The binder, an antibody Fv, covered a largely helical surface on the bacterial sporulation regulator SpoIIID, where exposed aromatic side chains lay among charged and polar ones. All structures and binding effects described here came from computation, not from experimental measurement.

Target sequence: MQDYIEQRVVEIGKYILATRATVRQVARFFGVSKSTVHKDVTDRLPRINQKMAKEVKKVLEHNKAERHLRGGEATRQKFLRLRQKST

Starting design: VH: QVQLVESGGGLVKPGGSLRLSCAASGFTFSDTWMSWVRQAPGKGLEWVGRIKSKADSYTTDYAAPVKGRFTFSRDDSKNTLYLQMSSLKTEDTALYYCTTLVVNRNGSDGIPRYWGQGTLVTVSS VL: DIQMTQSPSSLSASVGDRVTITCRASQSIRYALNWYQQKPGKAPKFLIYAAALRPGGVPSRFRGSGSGTDFTLTISSLQPEDFATYYCQQLDGDVTTFGQGTKVEIK

The predicted pose of the binder on its target:
């Protein structure tokens, strides 16, 4: 892993822990794609600092749960499940 | 060393066109979103827009005053960002900066944002 | 677009003074706020990110605070090199807008 990627991954982790930012908000701040942010925190961060990766995962799971409680996304996901087989 | 160098500014009449370039070095340009910010003489900073990376299909966002008149593009093989301006107005007169955030190799420095020195565009009769 | 209202537009201060600059967003931007310092003839310098975090090399007298809509930059003891124009920028929206700036002048 190149040194600048490792540094970006760590700085993204720190940013999420400090701000409770969503993946979208992180992408806007760091100027990288949402897919890059997601790969950085789910695939790369655990290989660099497993403890930090576990804490970041908790923040991201909390953010996801909060979105579902707002209703609109939950309704859309319910509709999609009714129209598709499982998975 | 991260470097951003703008060029292509000059004097142009209202209604005219101009193409700015931003040469980038010292970071992985192809992974990084790039932004333009301008500053009219004696005035504040104004965000002009951004172009995203290949991973985002090079999509763009523009500030309202320039939408439809300015077009961003990039050539990742040349590490170069472009701003094509058309239908220029006197209120487009400004120093144009390219800017980006690049996490440096020394994490103790935090998260620097780099700016070029700017290139001056003057739109005048 | 998210509007950023910065106040005051200018102020005069002496070396050693405590200076406070505010920035208000038209809607919640949570912590997505940067501060920049700009001296005449120079590109802006990155001063504060995420409302309160300092990049390396920024003196500890610069402190950012706030979240949501109301943000503050405080300089605890103004130094001669701090006479400059200060800008906030929100990064929550697709269009990332700046405040209009606060010029800090020597009294």
């Amino acid at each position: 892993m190149q040194d600048y990627i490792e540094q970006r991954v760590v700085e993204i982790g720190k940013y999420i822990l400090a701000t409770r930012a969503t993946v979208r908000q992180v992408a806007r701040f760091f100027g990288v794609s949402k897919s890059t942010v997601h790969k950085d925190v789910t695939d790369r961060l655990p290989r660099i600092n497993q403890k930090m990766a576990k804490e970041v995962k908790k923040v991201l799971e909390h953010n996801k749960a909060e979105r579902h409680l707002r209703g609109g996304e939950a309704t859309r996901q319910k509709f999609l499940r009714l129209r598709q087989k499982s998975t | 060393q991260v470097q951003l160098v703008e060029s292509g500014g000059g004097l142009v009449k209202p209604g005219g066109s101009l193409r700015l370039s931003c040469a980038a070095s010292g970071f992985t340009f192809s992974d990084t979103w790039m932004s333009w910010v301008r500053q009219a003489p004696g005035k504040g900073l104004e965000w002009v827009g951004r172009i995203k990376s290949k991973a985002d299909s090079y999509t763009t966002d523009y500030a309202a005053p320039v939408k439809g008149r300015f077009t961003f593009s990039r050539d990742d093989s040349k590490n170069t960002l472009y701003l094509q301006m058309s239908s220029l107005k006197t209120e487009d007169t400004a120093l144009y900066y390219c800017t980006t955030l690049v996490v440096n190799r020394n994490g103790s420095d935090g998260i620097p944002r780099y700016w070029g020195q700017g290139t001056l565009v003057t739109v005048s009769s | 677009d998210i509007q950023m209202t910065q106040s005051p537009s200018s102020l005069s201060a002496s070396v050693g003074d405590r200076v406070t600059i505010t920035c208000r967003a038209s809607q919640s931007i949570r912590y997505a706020l940067n501060w920049y310092q700009q001296k005449p003839g120079k590109a802006p310098k990155f001063l504060i990110y995420a409302a309160a975090l300092r990049p390396g090399g920024v003196p500890s007298r610069f402190r950012g605070s706030g979240s949501g809509t109301d943000f503050t930059l405080t300089i605890s003891s103004l130094q001669p090199e701090d006479f400059a124009t200060y800008y906030c920028q929100q990064l929550d929206g697709d269009v990332t807008t700046f405040g209009q700036g606060t010029k800090v002048e020597i009294k």

HC and LC mark the antibody's heavy and light chains, each numbered sequentially, and residues with neither prefix belong to the target.

At the start, HC Leu101 and Ile111 and LC Phe46, Tyr49 and Leu91 surrounded Phe29. HC Trp33 lay across Ala27, Arg28, Gly31 and Val32, while LC Asp94 formed a salt bridge with Arg28.

The first design combined HC glycine 107 to proline with LC alanine 32 to leucine, and predicted affinity increased. In CDR-L1, leucine reached Tyr15, Thr19 and Gln25, where alanine had made no lasting contact. In CDR-H3, proline settled against Gln7, which glycine had only grazed. Both added nonpolar surface, so neither could take sole credit. The pair was carried forward as the running best.

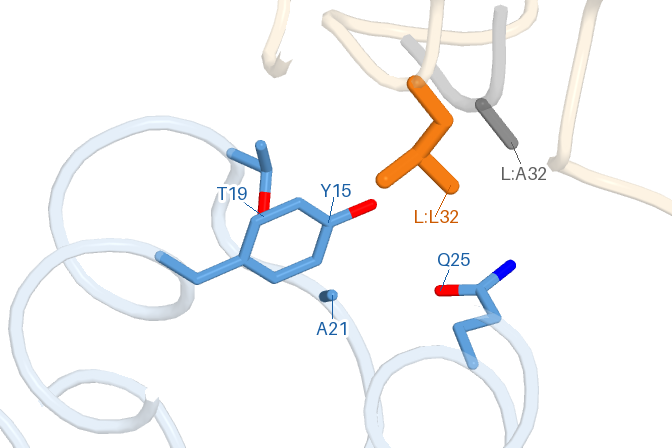
LC alanine 32 to leucine near Tyr15, Thr19 and Gln25, with the old side chain gray, the new one orange and the target blue. These views use one predicted model apiece and draw its polar contacts as dashes; the text goes by what most predictions agree on, which may be fewer bonds.

Changing HC aspartate 31 to glutamate left predicted binding about the same. This CDR-H1 residue had skimmed Gly31 and Val32, and the longer acid added only glancing contact with Tyr4 and Arg8. It was not kept.

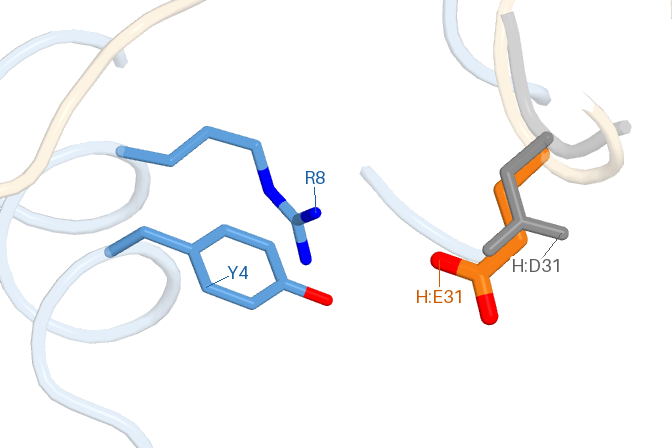
HC aspartate 31 to glutamate, with Tyr4 and Arg8.

LC leucine 91 to isoleucine, in CDR-L3, also made little predicted difference. Both isomers rested against Phe29 and hydrogen-bonded to Arg28 through the backbone, suggesting that either shape fitted. Leucine stayed.

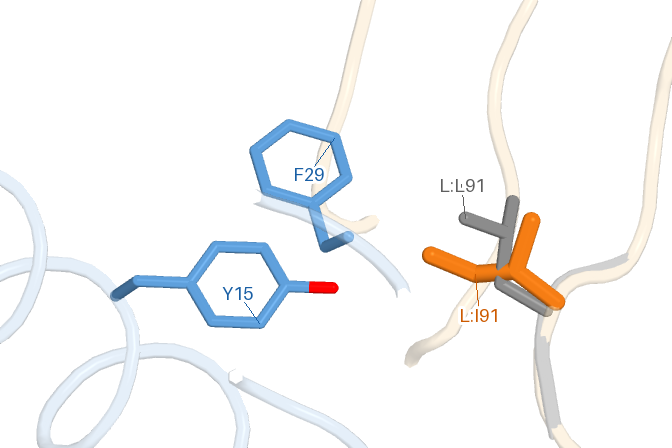
LC leucine 91 to isoleucine beside Tyr15 and Phe29, with the old binder overlaid on the new pose.

Together, HC valine 103 to leucine and LC threonine 96 to serine were predicted to weaken binding. HC Leu103 retained valine's contacts with Arg8 and Phe30 but lost Gln7. Serine, lacking threonine's methyl group, no longer held against Arg28, and nearby backbone hydrogen bonds to that arginine disappeared. Either mutation could have been responsible, and both were dropped.

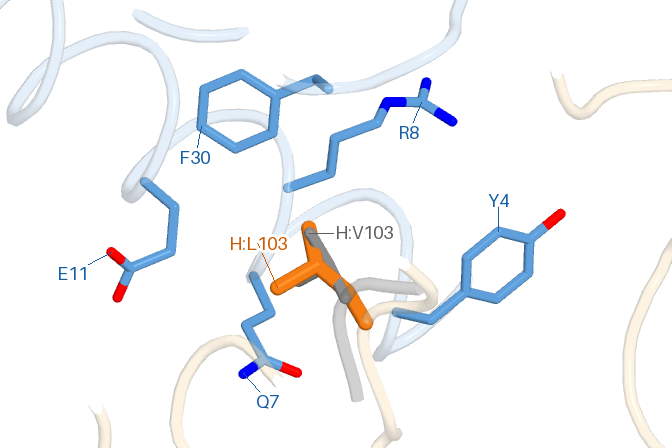
HC valine 103 to leucine among Gln7, Arg8, Glu11 and Phe30.

HC proline 107 to asparagine with LC alanine 50 to lysine was predicted to destabilize the complex severely. Asparagine gave up proline's contact with Gln7, and the CDR-L2 lysine met Thr19 where alanine had touched Tyr15. The binder's pose also shifted. A long, charged side chain may have fitted poorly beside Tyr15, although the loss of proline could have contributed.

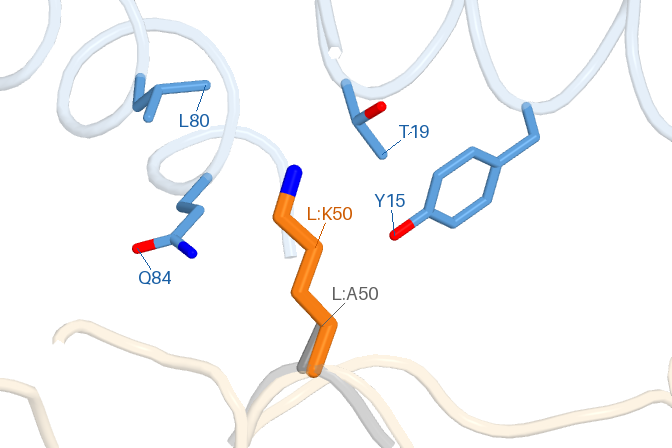
LC alanine 50 to lysine near Tyr15 and Thr19, with the old binder superimposed on the new pose.

With LC leucine 53 to tyrosine, predicted affinity was essentially unchanged. Both CDR-L2 side chains leaned on Ala18, and the ring found no further partner, so the running best stood.

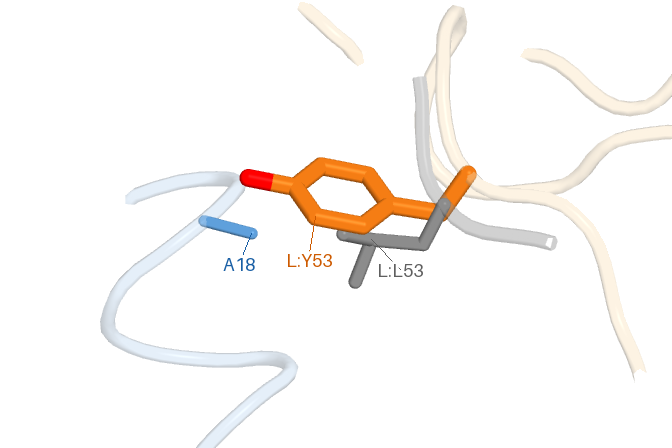
LC leucine 53 to tyrosine beside Ala18.

LC leucine 32 to tyrosine was predicted to diminish binding. The ring kept Gln25 but exchanged Tyr15 and Thr19 for Ala21, and LC Ala50 lost Tyr15 too. Tyrosine was probably too long and flat for the space leucine had filled.

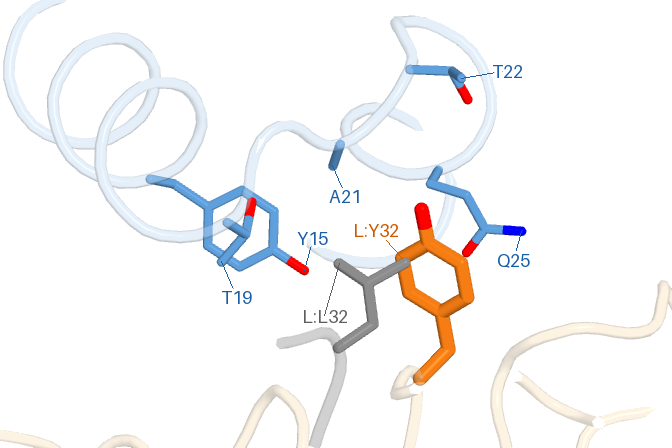
LC leucine 32 to tyrosine among Tyr15, Thr19, Ala21 and Gln25.

Mutating LC glycine 93 to serine was predicted to strengthen binding. The contacts offered little explanation, since both residues made the same backbone hydrogen bond to Arg28. HC Thr28 gained a hydrogen bond to Tyr4, but that had also happened with HC Glu31, without benefit. Serine may have steadied CDR-L3, being less flexible than glycine. This design became the running best.

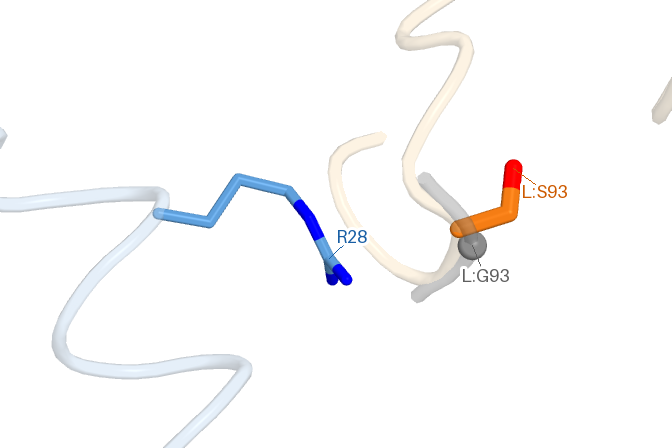
LC glycine 93 to serine beside Arg28.

When HC valine 103 to isoleucine was paired with HC isoleucine 111 to glutamate, predicted affinity decreased. HC Ile103 preserved valine's contacts with Gln7, Arg8 and Phe30, whereas the glutamate lost hold of Glu11 and Phe29. That made the acid the likelier cause, though the pairing could not prove it.

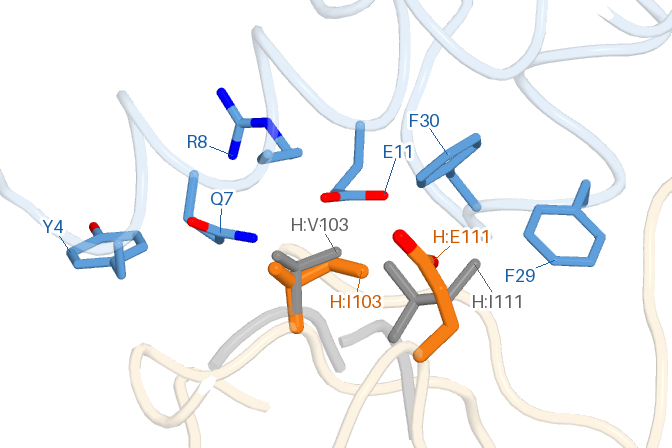
HC valine 103 to isoleucine and isoleucine 111 to glutamate, with Gln7, Arg8, Glu11, Phe29 and Phe30.

On its own, HC isoleucine 111 to aspartate was predicted to weaken binding greatly. Contact with Glu11 and Phe29 again vanished at this position. Both acids plausibly suffered for the same reason: a carboxylate covers an aromatic ring poorly and would be repelled by Glu11. Isoleucine remained.

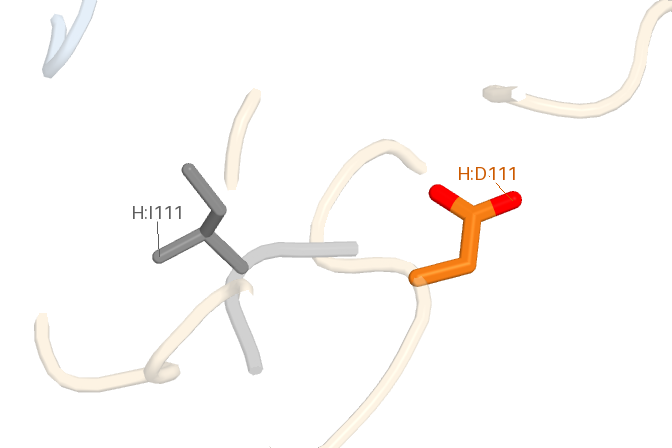
HC isoleucine 111 to aspartate, with the old binder overlaid on the new pose and no target residue near enough to draw.

LC tyrosine 49 to aspartate produced a steep decrease in predicted affinity. This framework tyrosine had lain against both Tyr15 and Phe29. The mutant could not be placed reliably on the target, so its contacts were unknown, but replacing a broad ring with a short acid probably disrupted the aromatic cluster.

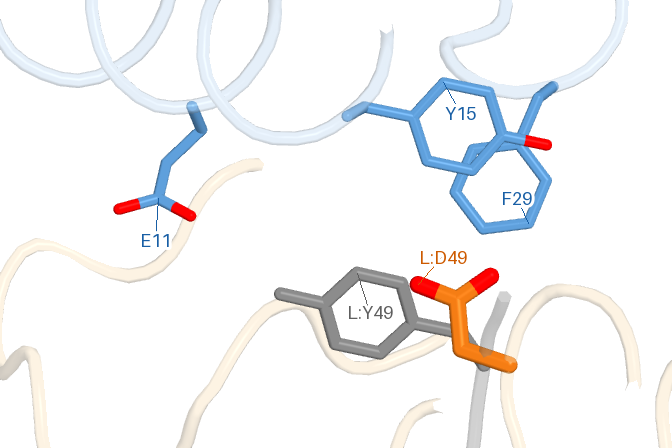
LC tyrosine 49 to aspartate, with Glu11, Tyr15 and Phe29.

The mutation LC leucine 32 to valine was predicted to destabilize the complex. Valine lost Tyr15 and Thr19 and only brushed Gln25. Taken with the tyrosine result, this suggested that the site needed leucine's particular length and shape as well as its hydrophobicity.

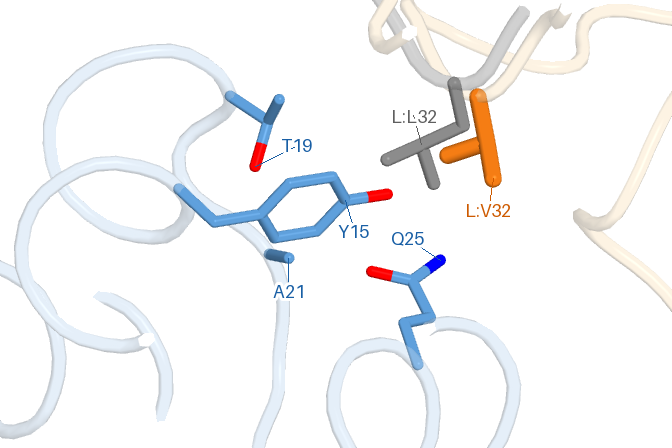
LC leucine 32 to valine near Tyr15, Thr19 and Gln25.

Introducing LC asparagine 34 to phenylalanine alongside LC leucine 91 to phenylalanine was predicted to diminish binding sharply. LC Phe34 pressed against Tyr15 and Phe29, where asparagine had only grazed the latter, and LC Phe91 kept leucine's contacts. However, LC Tyr49 lost Phe29 and LC Ala50 lost Tyr15. The added rings may have crowded out established neighbors, and neither was kept.

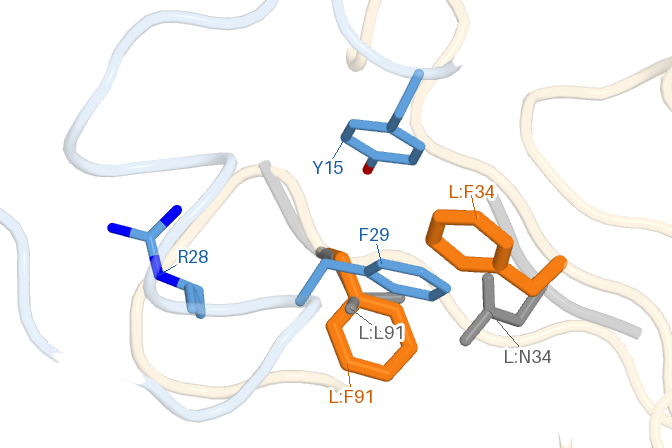
LC leucine 91 and asparagine 34, each mutated to phenylalanine, around Tyr15, Arg28 and Phe29.

Predicted binding held level after HC arginine 105 to proline. Proline still touched Asp3 and Tyr4 but could not form arginine's salt bridge with Asp3, so that ion pair apparently contributed little overall. The running best retained arginine.

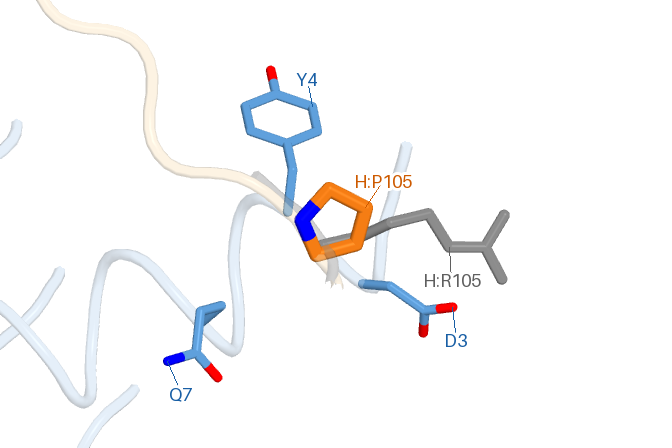
HC arginine 105 to proline near Asp3, Tyr4 and Gln7.

HC aspartate 109 to isoleucine plus HC arginine 113 to phenylalanine had no clear effect on predicted affinity. Neither residue at HC 109 engaged the target steadily. HC Phe113 made fuller contact with Phe29 than arginine had, but HC Pro107 lost Gln7, perhaps offsetting the gain. The pair was set aside.

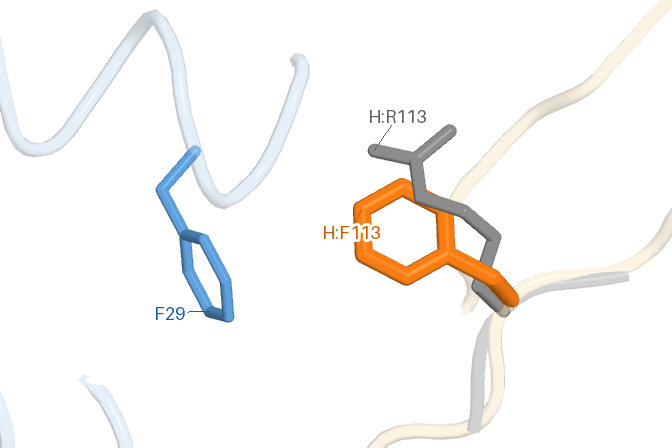
HC arginine 113 to phenylalanine beside Phe29.

LC threonine 96 to isoleucine was predicted to be roughly neutral and was not adopted. Both branched side chains rested against Arg28, suggesting that threonine's hydroxyl was dispensable.

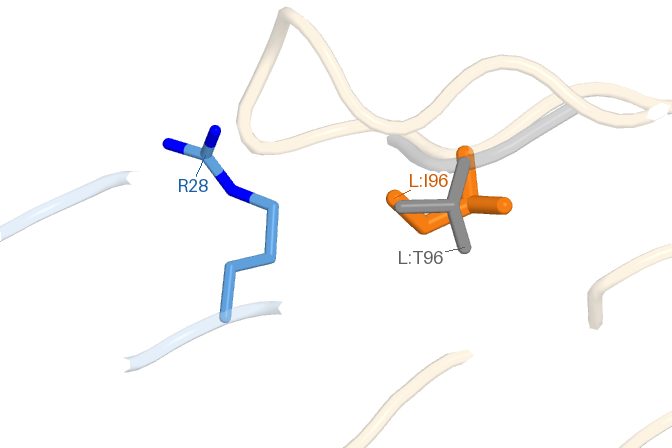
LC threonine 96 to isoleucine beside Arg28.

Combining LC tyrosine 31 to lysine with LC leucine 32 to aspartate was predicted to weaken binding. Lysine maintained tyrosine's contact with Thr19. Aspartate traded leucine's packing against Tyr15, Thr19 and Gln25 for a hydrogen bond to Tyr15, and LC Asp94 lost a salt bridge with Arg24. The lost packing was the likelier cause, though the mutations were not separated.

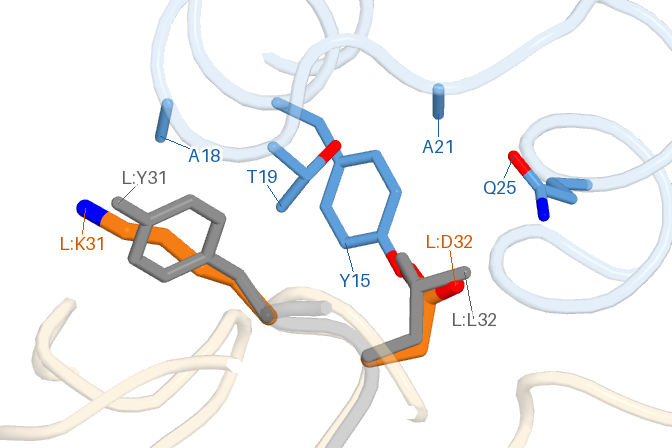
LC leucine 32 to aspartate and tyrosine 31 to lysine, with Tyr15, Thr19 and Gln25.

The best design overall carried HC glycine 107 to proline, LC alanine 32 to leucine and LC glycine 93 to serine. It was predicted to bind more strongly than the starting design, with a confidently modelled interface.

Final design: VH: QVQLVESGGGLVKPGGSLRLSCAASGFTFSDTWMSWVRQAPGKGLEWVGRIKSKADSYTTDYAAPVKGRFTFSRDDSKNTLYLQMSSLKTEDTALYYCTTLVVNRNPSDGIPRYWGQGTLVTVSS VL: DIQMTQSPSSLSASVGDRVTITCRASQSIRYLLNWYQQKPGKAPKFLIYAAALRPGGVPSRFRGSGSGTDFTLTISSLQPEDFATYYCQQLDSDVTTFGQGTKVEIK

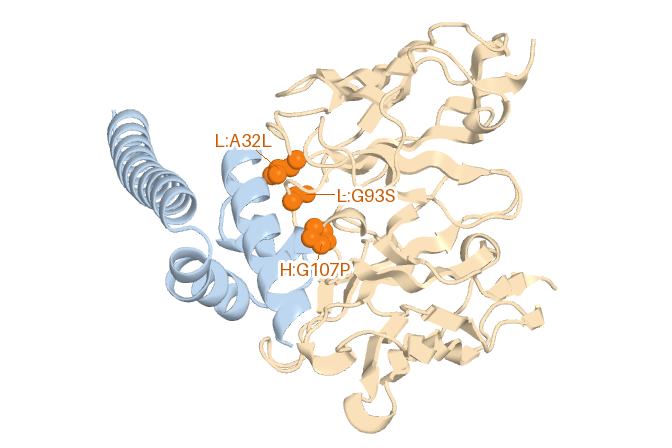
The whole final complex, with the target pale blue, the binder pale orange and side chains that differ from the start as orange spheres.

The predictions favored close-fitting, nonpolar cover for Tyr15 and Phe29: tyrosine at LC 49, isoleucine at HC 111, and leucine or isoleucine at LC 91. At LC 32, leucine best spanned Tyr15, Thr19 and Gln25. Around Arg28, they favored serine over glycine at LC 93 and accepted threonine or isoleucine at LC 96. The best design also kept HC Trp33 and LC Asp94 against this arginine, though neither was varied. Proline at HC 107, valine at HC 103 and alanine at LC 50 were supported only by paired mutations, while HC 31, HC 105 and LC 53 tolerated the substitutions tried. Above all, the predictions argued against acids at HC 111 or LC 49, valine or tyrosine at LC 32, and adding phenylalanines together at LC 34 and 91, where Phe29 was already well enclosed.